Mutational steps in an antibody Fv against an ArsR family transcriptional regulator

The starting design was an antibody Fv modelled against an ArsR family transcriptional regulator from Bacilli, with its heavy CDR3 lying along a target loop and its light CDR1 resting on the flanking helices.

Target sequence, possibly a single domain of the protein: MTLEQKNDLQRVKIFNALADEKRINIIRILSQQENCPRCTDIGRSLGISKSNGSYHLKILSDAQLVTIKREGVTKYVSLNTEMFKQYLPGFLATL

Starting design: VH: EVQLVESGGGLVQPGGSLRLSCAASGFILRGINLNWVRQAPGKGLEWVGEIRKKMLDFTTHYAESVKGRFTISRDDSKNSLYLQMNSLKTEDTAVYYCARLPRVQLSSGDPEDGESPWGQGTTVTVSS VL: DIVMTQTPLSLSVTPGQPASISCKSSQSLRLVLIITLLNWVLQKPGQSPQRLIYEVSNRDSGVPDRFSGSGSGTDFTLKISRVEAEDVGVYYCMQLKTLTTFGQGTKLEIK

A model of the two together, with the target as the first chain:
């Protein structure tokens, strides 16, 4: 597999992950939150169930757009800013 | 204790230039967006502009009244924010505050989470 | 630009009586379903501004519970259930949805 093909597979994964209004809003929240919020607080801010919130965050994490870190029973989420800079330069600033 | 401290205010003639500084202590500027807000004598608060964190490419935005004349910059290694003011007018006379104005405040594990400090202000007087 | 309009611009209140300040925005301040980017700021005489309330109704640390914020969309209210002498100053609403703008301010004085 060429580097070009590998990059295109990643692009497809990223666009699929962003092709949802709730996932766009998750990225919007994270871009305006200065610290790493709890996963449950993001779901609450969107008015969705805990399981639906986890579903959306997993899609974003699988596309490497967010990083989820566990501390005990609590999960925190942060943007993977290098992925946005590499594949979607300028996108976060539009939100 | 979390503090922002402005400096560099003074008396300047119309058409002149001045550079304000804002130093942070008790917290790190790297992950936060920063703002300049001013208050003319006897008047209300007026937002001047912002500079966003590195994650957002240090993007700046300005109030229309200062666009093209003012430039906001930051040096995260020195924990400092700057306002370069050029082509000053008498209506720029004000106390200038630097401030952290968090937008979204979801809970996190960070002890600095959600604080919104304002500096004491530095006075700029533009008169001939 | 989102225009913020406060009423009244000046308020004189007998100690122990309630006060109410209205703030209207020219556009909705709702970012997402339950996040609305409207804050209240107080500038006491001779002091720097300080945040009182963030996201419509959340009191900052150290703010007495006699202060309450409410509203949605474009219409917001700050209430003080019983005004005290220390509450004097100028109250500003501010929006953070699109850049940042302040209301004109409401000066609160004691009768």
């Amino acid at each position: 597999m060429t580097l070009e093909q590998k990059n295109d597979l990643q692009r497809v994964k990223i666009f699929n992950a962003l092709a949802d209004e709730k996932r766009i809003n998750i990225i919007r929240i994270l871009s305006q939150q200065e610290n790493c919020p709890r996963c449950t607080d993001i779901g609450r801010s969107l008015g969705i169930s805990k399981s639906n919130g986890s579903y959306h965050l997993k899609i974003l994490s699988d596309a490497q757009l967010v990083t989820i870190k566990r501390e005990g029973v609590t999960k925190y989420v942060s943007l993977n800013t290098e992925m946005f800079k590499q594949y979607l330069p300028g996108f976060l600033a539009t939100l | 204790e979390v503090q922002l401290v402005e400096s560099g205010g003074g008396l300047v003639q119309p058409g002149g230039s001045l550079r304000l500084s804002c130093a942070a202590s008790g917290f790190i500027l790297r992950g936060i967006n920063l703002n300049w807000v001013r208050q003319a004598p006897g008047k209300g608060l007026e937002w001047v502009g912002e500079i966003r964190k590195k994650m957002l490419d240090f993007t700046t935005h300005y109030a229309e009244s200062v666009k093209g004349r003012f430039t906001i910059s930051r040096d995260d290694s020195k924990n400092s924010l700057y306002l370069q003011m050029n082509s000053l007018k008498t209506e720029d006379t004000a106390v200038y505050y630097c401030a952290r104005l968090p937008r979204v405040q979801l809970s996190s594990g960070d002890p600095e989470d959600g604080e919104s400090p304002w500096g004491q202000g530095t006075t700029v007087t533009v008169s001939s | 630009d989102i225009v913020m309009t406060q009423t009244p611009l000046s308020l004189s209140v007998t100690p122990g009586q309630p006060a109410s300040i209205s703030c209207k925005s020219s556009q909705s301040l709702r970012l997402v379903l339950i996040i609305t980017l409207l804050n209240w700021v107080l500038q006491k005489p001779g002091q720097s501004p300080q945040r009182l309330i963030y996201e419509v109704s959340n009191r900052d640390s150290g703010v007495p519970d006699r202060f309450s914020g409410s509203g949605s969309g474009t219409d917001f209210t700050l209430k003080i259930s019983r005004v005290e002498a220390e509450d004097v100053g100028v109250y500003y609403c501010m929006q953070l949805k699109t850049l940042t703008t302040f209301g004109q301010g409401t000066k609160l004085e004691i009768k």

Numbering is sequential within each chain. Heavy CDR3 followed target Q32 to R38 and reached D41 and I42, while heavy CDR1 met target E34. Light CDR1 covered a patch around target N25, I29, S45 and L46, and heavy CDR2 extended to target T81 and L92. All structures and binding effects here were computed, so experiments might show something different.

1. The first step was light I35→D, in CDR1, where the isoleucine had rested against target I29 and S45. When introduced into this binder, the mutation was predicted to impair binding, and the start remained the incumbent. The variant could not be placed reliably, so its contacts were unknown. A charged carboxylate was probably a poor substitute for hydrocarbon beside target I29.

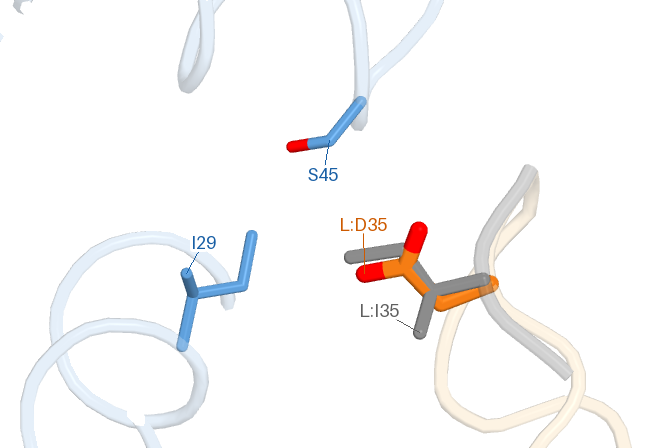
Light I35→D laid onto the earlier pose near target I29 and S45, with the old side chain gray, the new one orange and target residues blue. Dashes in these pictures mark polar contacts in a single prediction; the text counts only contacts that most of the models share.

2. Heavy N33→S shortened a CDR1 residue whose backbone hydrogen-bonded to target E34. Honestly, the mutant looked like a wash in the prediction, and it was not kept. Serine preserved the bond, although heavy S108 lost touch with target N35. In this background, the main chain seemed able to hold its place with either side chain.

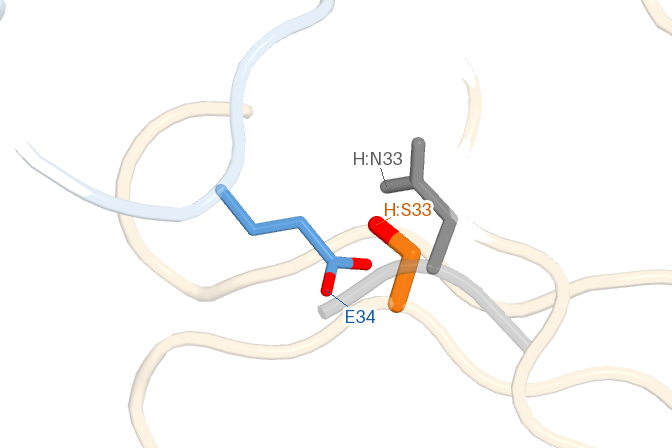
Heavy N33→S beside target E34.

3. Heavy D113→A removed a CDR3 carboxylate at a position that had hydrogen-bonded to target N35. With this mutation engineered in, the target was predicted to find the binder a tighter partner, and the variant became the incumbent. Alanine made a simple packing contact with target N35. Perhaps the old bond had not repaid the cost of stripping water from a charged group.

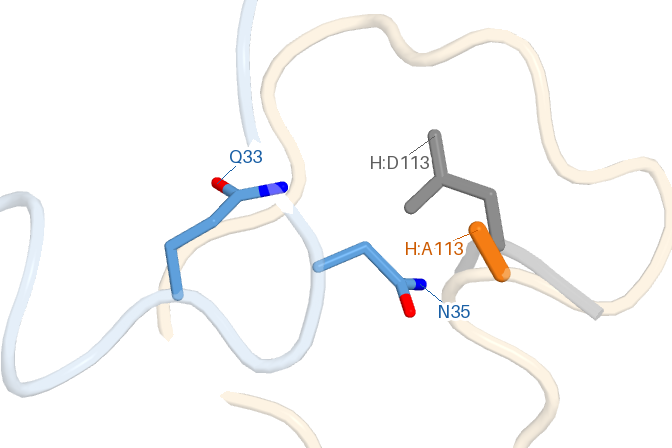
Heavy D113→A with target Q33 and N35.

4. Heavy V104→A trimmed a CDR3 valine that lay against target Q32 and Q33 and shared a main-chain hydrogen bond with the former. Set against the incumbent, the variant was about equal in computed binding and was dropped. The alanine backbone bonded to target Q33 and heavy Q105 to the backbone of target E34, while light I34 lost its bond, and light I35 its contact, with target S45. Gains and losses may have cancelled.

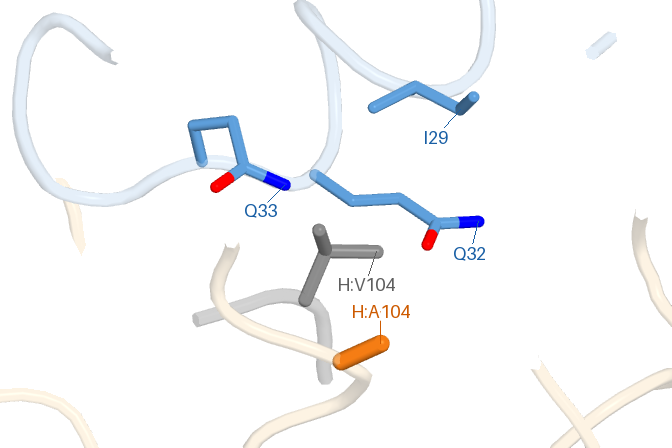
Heavy V104→A among target I29, Q32 and Q33.

5. Light I34→T placed a hydroxyl where the CDR1 isoleucine had touched target R44 and S45, pairing with the latter backbone to backbone. After the mutation, the binder was expected to bind much as before, and the incumbent stood. Threonine kept that pairing and added a side-chain bond to the backbone of target S45, but left R44. This was plausibly an even trade.

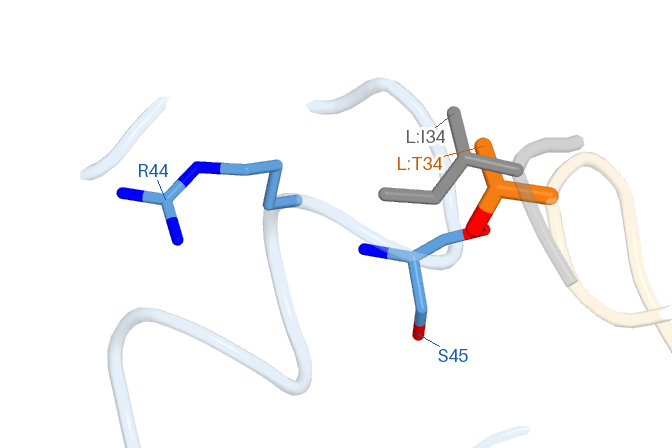
Light I34→T next to target R44 and S45.

6. Heavy M55→A cut back a CDR2 methionine that reached target L79, T81 and L92. Once introduced, it improved predicted binding and was carried forward alongside heavy A113. The methionine's packing gave way to a hydrogen bond from the alanine backbone to target T81. The smaller residue may have let the loop settle differently in this particular background.

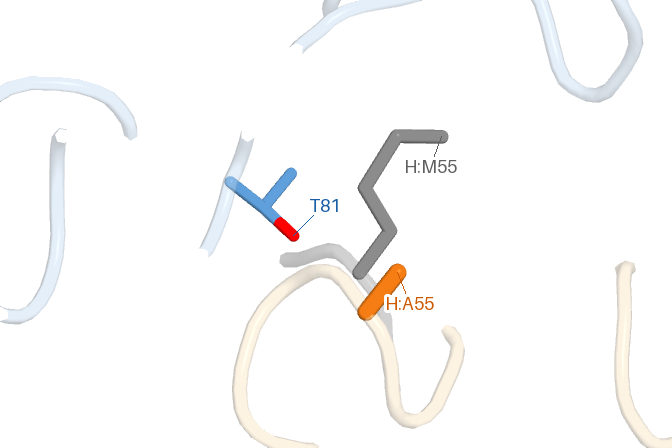
Heavy M55→A near target T81, with the old binder laid onto the new pose.

7. Heavy N33→S was tried on the updated incumbent, where the asparagine backbone still bonded to target E34. Frankly, the modelled mutant looked like a step backward, and it was discarded. Serine now only grazed target E34, though heavy A55 gained contact with target T81. Since the bond had survived in step 2, asparagine's help in positioning the backbone probably depended on the rest of the binder.

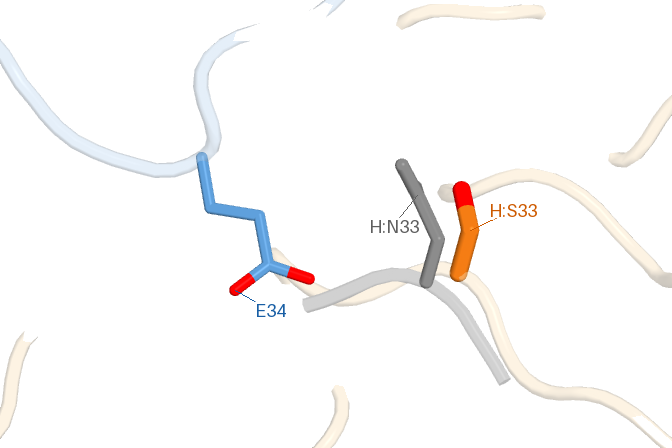
Heavy N33→S shown with target E34.

8. Light L33→P put a ring into CDR1 where leucine had leaned on target L46. The target was predicted to find this variant an essentially unchanged partner, so leucine stayed. Proline held the same contact, but heavy A55 lost its bond to target T81 and heavy L106 slipped off target I42. Any benefit from a stiffer loop may have been offset by those losses.

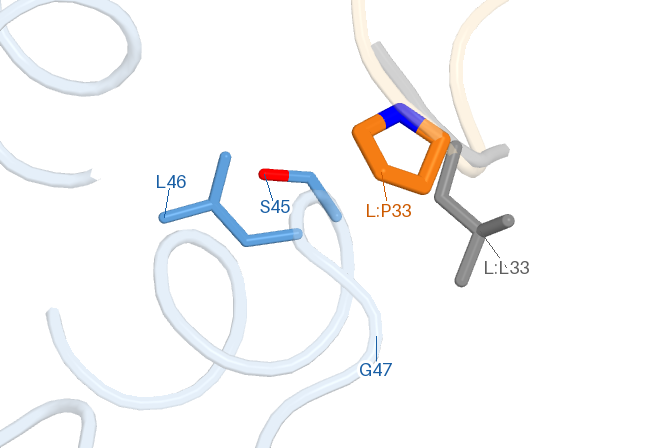
Light L33→P alongside target S45, L46 and G47.

9. Heavy L106→V shortened the CDR3 leucine that nestled among target Q33, P37, D41 and I42, its backbone bonded to Q33. Compared with the incumbent, its computed binding was far inferior, and leucine was retained. Valine kept most contacts but missed target I42. Heavy V104 also lost its main-chain bond to target Q32, and heavy S107 its packing against target R38, although heavy S108 picked up target N35. A shorter side chain, branched close to the backbone, probably fitted the hollow poorly and unsettled its neighbours.

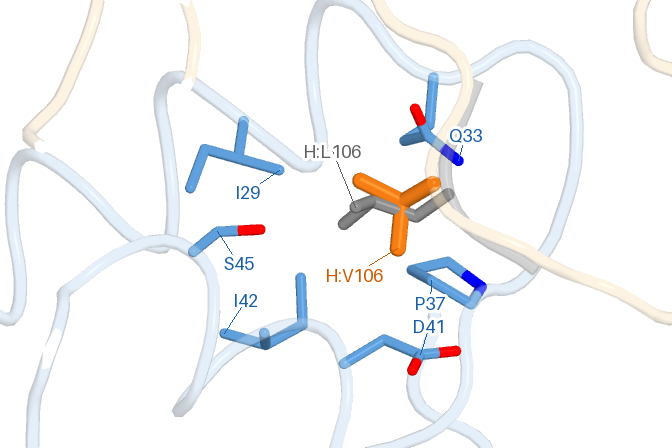
Heavy L106→V amid target I29, Q33, P37, D41, I42 and S45.

10. Light I34→N brought an amide to the CDR1 position that touched target R44 and S45 and bonded to the S45 main chain. After this mutation, the binder was expected to bind tighter, and it became the incumbent. Asparagine kept the interactions with target S45 and hydrogen-bonded to the backbone of target R44, while light I35 gained contact with target I29. The amide probably satisfied an exposed carbonyl at the helix end that threonine had not engaged.

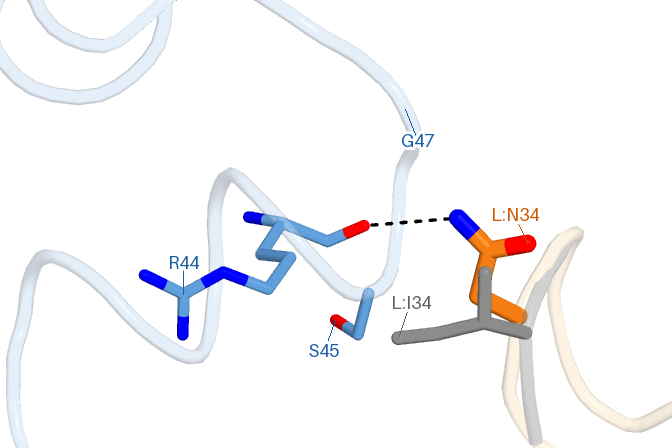
Light I34→N with target R44, S45 and G47.

11. Heavy A55→M restored the CDR2 methionine where alanine sat against target T81. Put into this binder, it had no appreciable effect on predicted binding, so alanine remained. Methionine again reached target L79, T81 and L92. Heavy R52 and K53 bonded to the backbones of target A93 and Q33 respectively, and heavy P102 met target E34, but heavy N33 lost its bond there. Alanine's earlier advantage apparently depended on context.

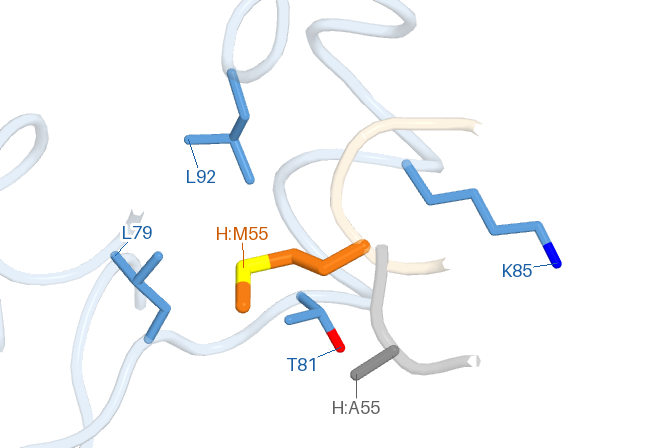
Heavy A55→M among target L79, T81, K85 and L92.

12. Light V32→A shrank a CDR1 valine seated among target N25, I29, S45 and L46. In the prediction, the mutant honestly looked like a setback, and it was not adopted. Alanine only brushed those residues. The valine methyl groups had most likely filled a space between the helices that alanine left open.

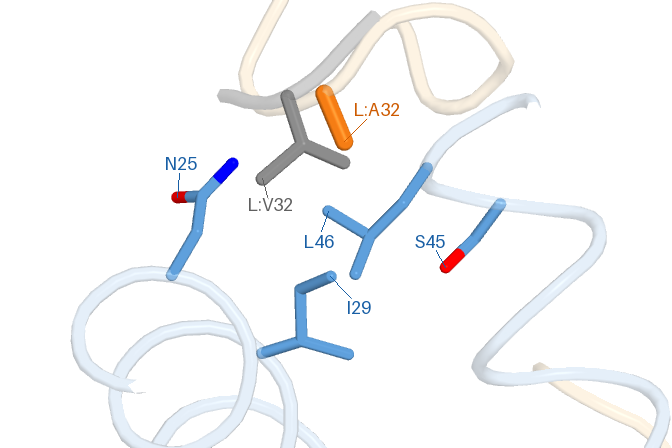
Light V32→A facing target N25, I29, S45 and L46.

13. Heavy S108→V replaced a CDR3 serine that hydrogen-bonded to target N35. With valine built in, the target was expected to find the binder a looser partner, and serine stayed. Valine scarcely reached target N35, heavy R103 left target Q32, and heavy S107 lost its main-chain bond to target R38. Losing the hydroxyl while adding bulk may have pushed the loop out of alignment.

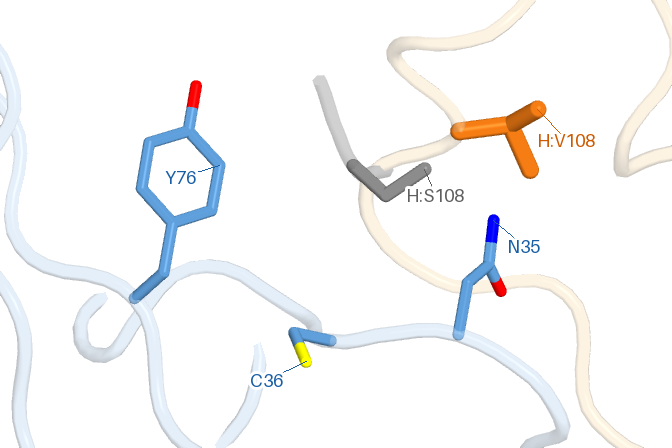
Heavy S108→V near target N35, C36 and Y76.

14. Light L33→P was revisited, now beside light N34, with the leucine still lying against target L46. Set against the incumbent, the variant was superior in computed binding and replaced it. Proline kept that contact and no others changed, so the contacts did not explain the gain. It may have preorganized the loop for the neighbouring asparagine, which had been absent in step 8.

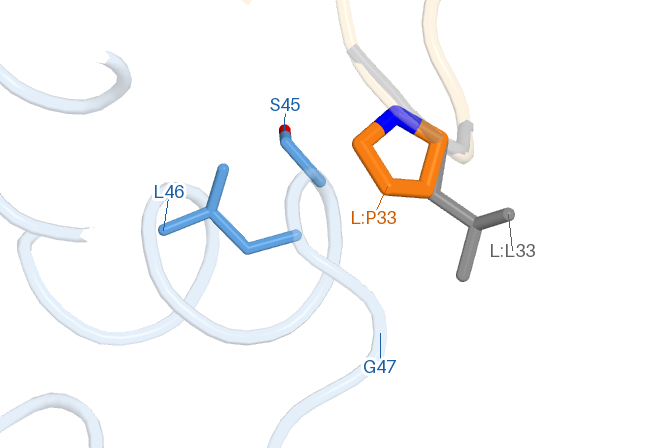
Light L33→P shown with target S45, L46 and G47.

15. Heavy R52→K exchanged basic residues in CDR2, where arginine had only skimmed target Q32. Afterwards the binder was predicted to bind about as before, and the incumbent was retained. Lysine found no consistent partner, while heavy D57 gained contact with target K85. The position was probably too peripheral for so conservative a swap to matter.

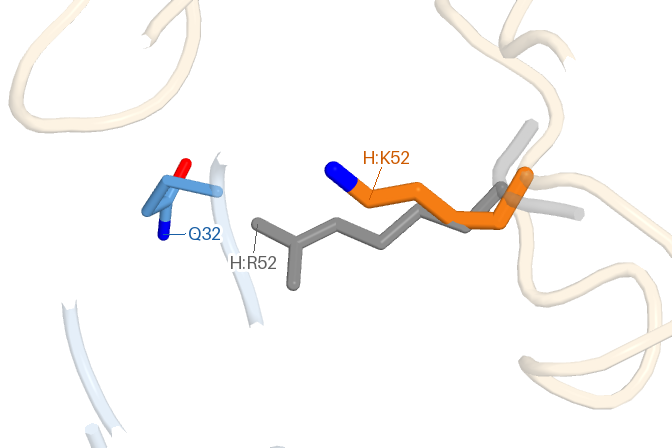
Heavy R52→K beside target Q32.

The best design overall came from step 14 and carried heavy M55→A, heavy D113→A, light L33→P and light I34→N. Its predicted binding was far better than that of the start, and its interface was modelled with confidence.

Final design: VH: EVQLVESGGGLVQPGGSLRLSCAASGFILRGINLNWVRQAPGKGLEWVGEIRKKALDFTTHYAESVKGRFTISRDDSKNSLYLQMNSLKTEDTAVYYCARLPRVQLSSGDPEAGESPWGQGTTVTVSS VL: DIVMTQTPLSLSVTPGQPASISCKSSQSLRLVPNITLLNWVLQKPGQSPQRLIYEVSNRDSGVPDRFSGSGSGTDFTLKISRVEAEDVGVYYCMQLKTLTTFGQGTKLEIK

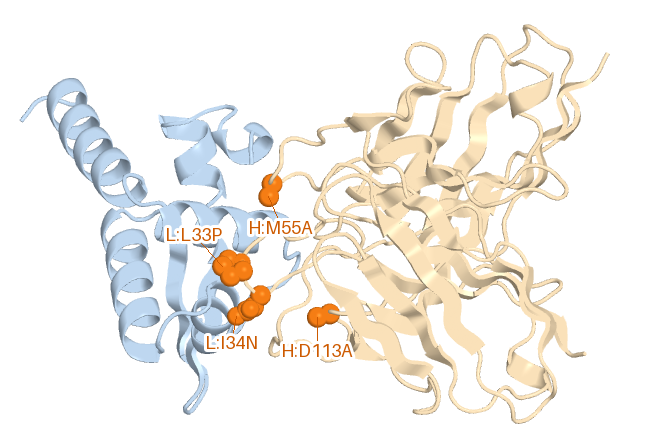
The whole final complex, with the target pale blue, the binder pale orange and the side chains that differ from the start as orange spheres.

Against this target, the predictions favored hydrophobic side chains of sufficient reach, supported by main-chain hydrogen bonds. On the heavy chain, that meant leucine at 106 against target P37 and D41, flanked by heavy V104 and S107 pairing with the backbones of target Q32 and R38. Small, polar serine suited heavy 108, and alanine was preferred to aspartate at heavy 113. Asparagine was the safer choice at heavy 33, facing target E34. Salt bridges from heavy R100 to target E34 and heavy D57 to target K85 appeared in the final model but were never tested by mutation.

On the light chain, the predictions favored valine at 32 and isoleucine at 35 over the patch around target I29, asparagine at light 34 to meet the target backbone, and proline at light 33 once that asparagine was present. They argued against shortening heavy L106 or light V32, putting an acid at light 35, or putting a branched hydrophobic residue at heavy 108. Preferences at heavy 33, heavy 55 and light 33 shifted with the surrounding sequence, so a verdict from one background was an uncertain guide to the next.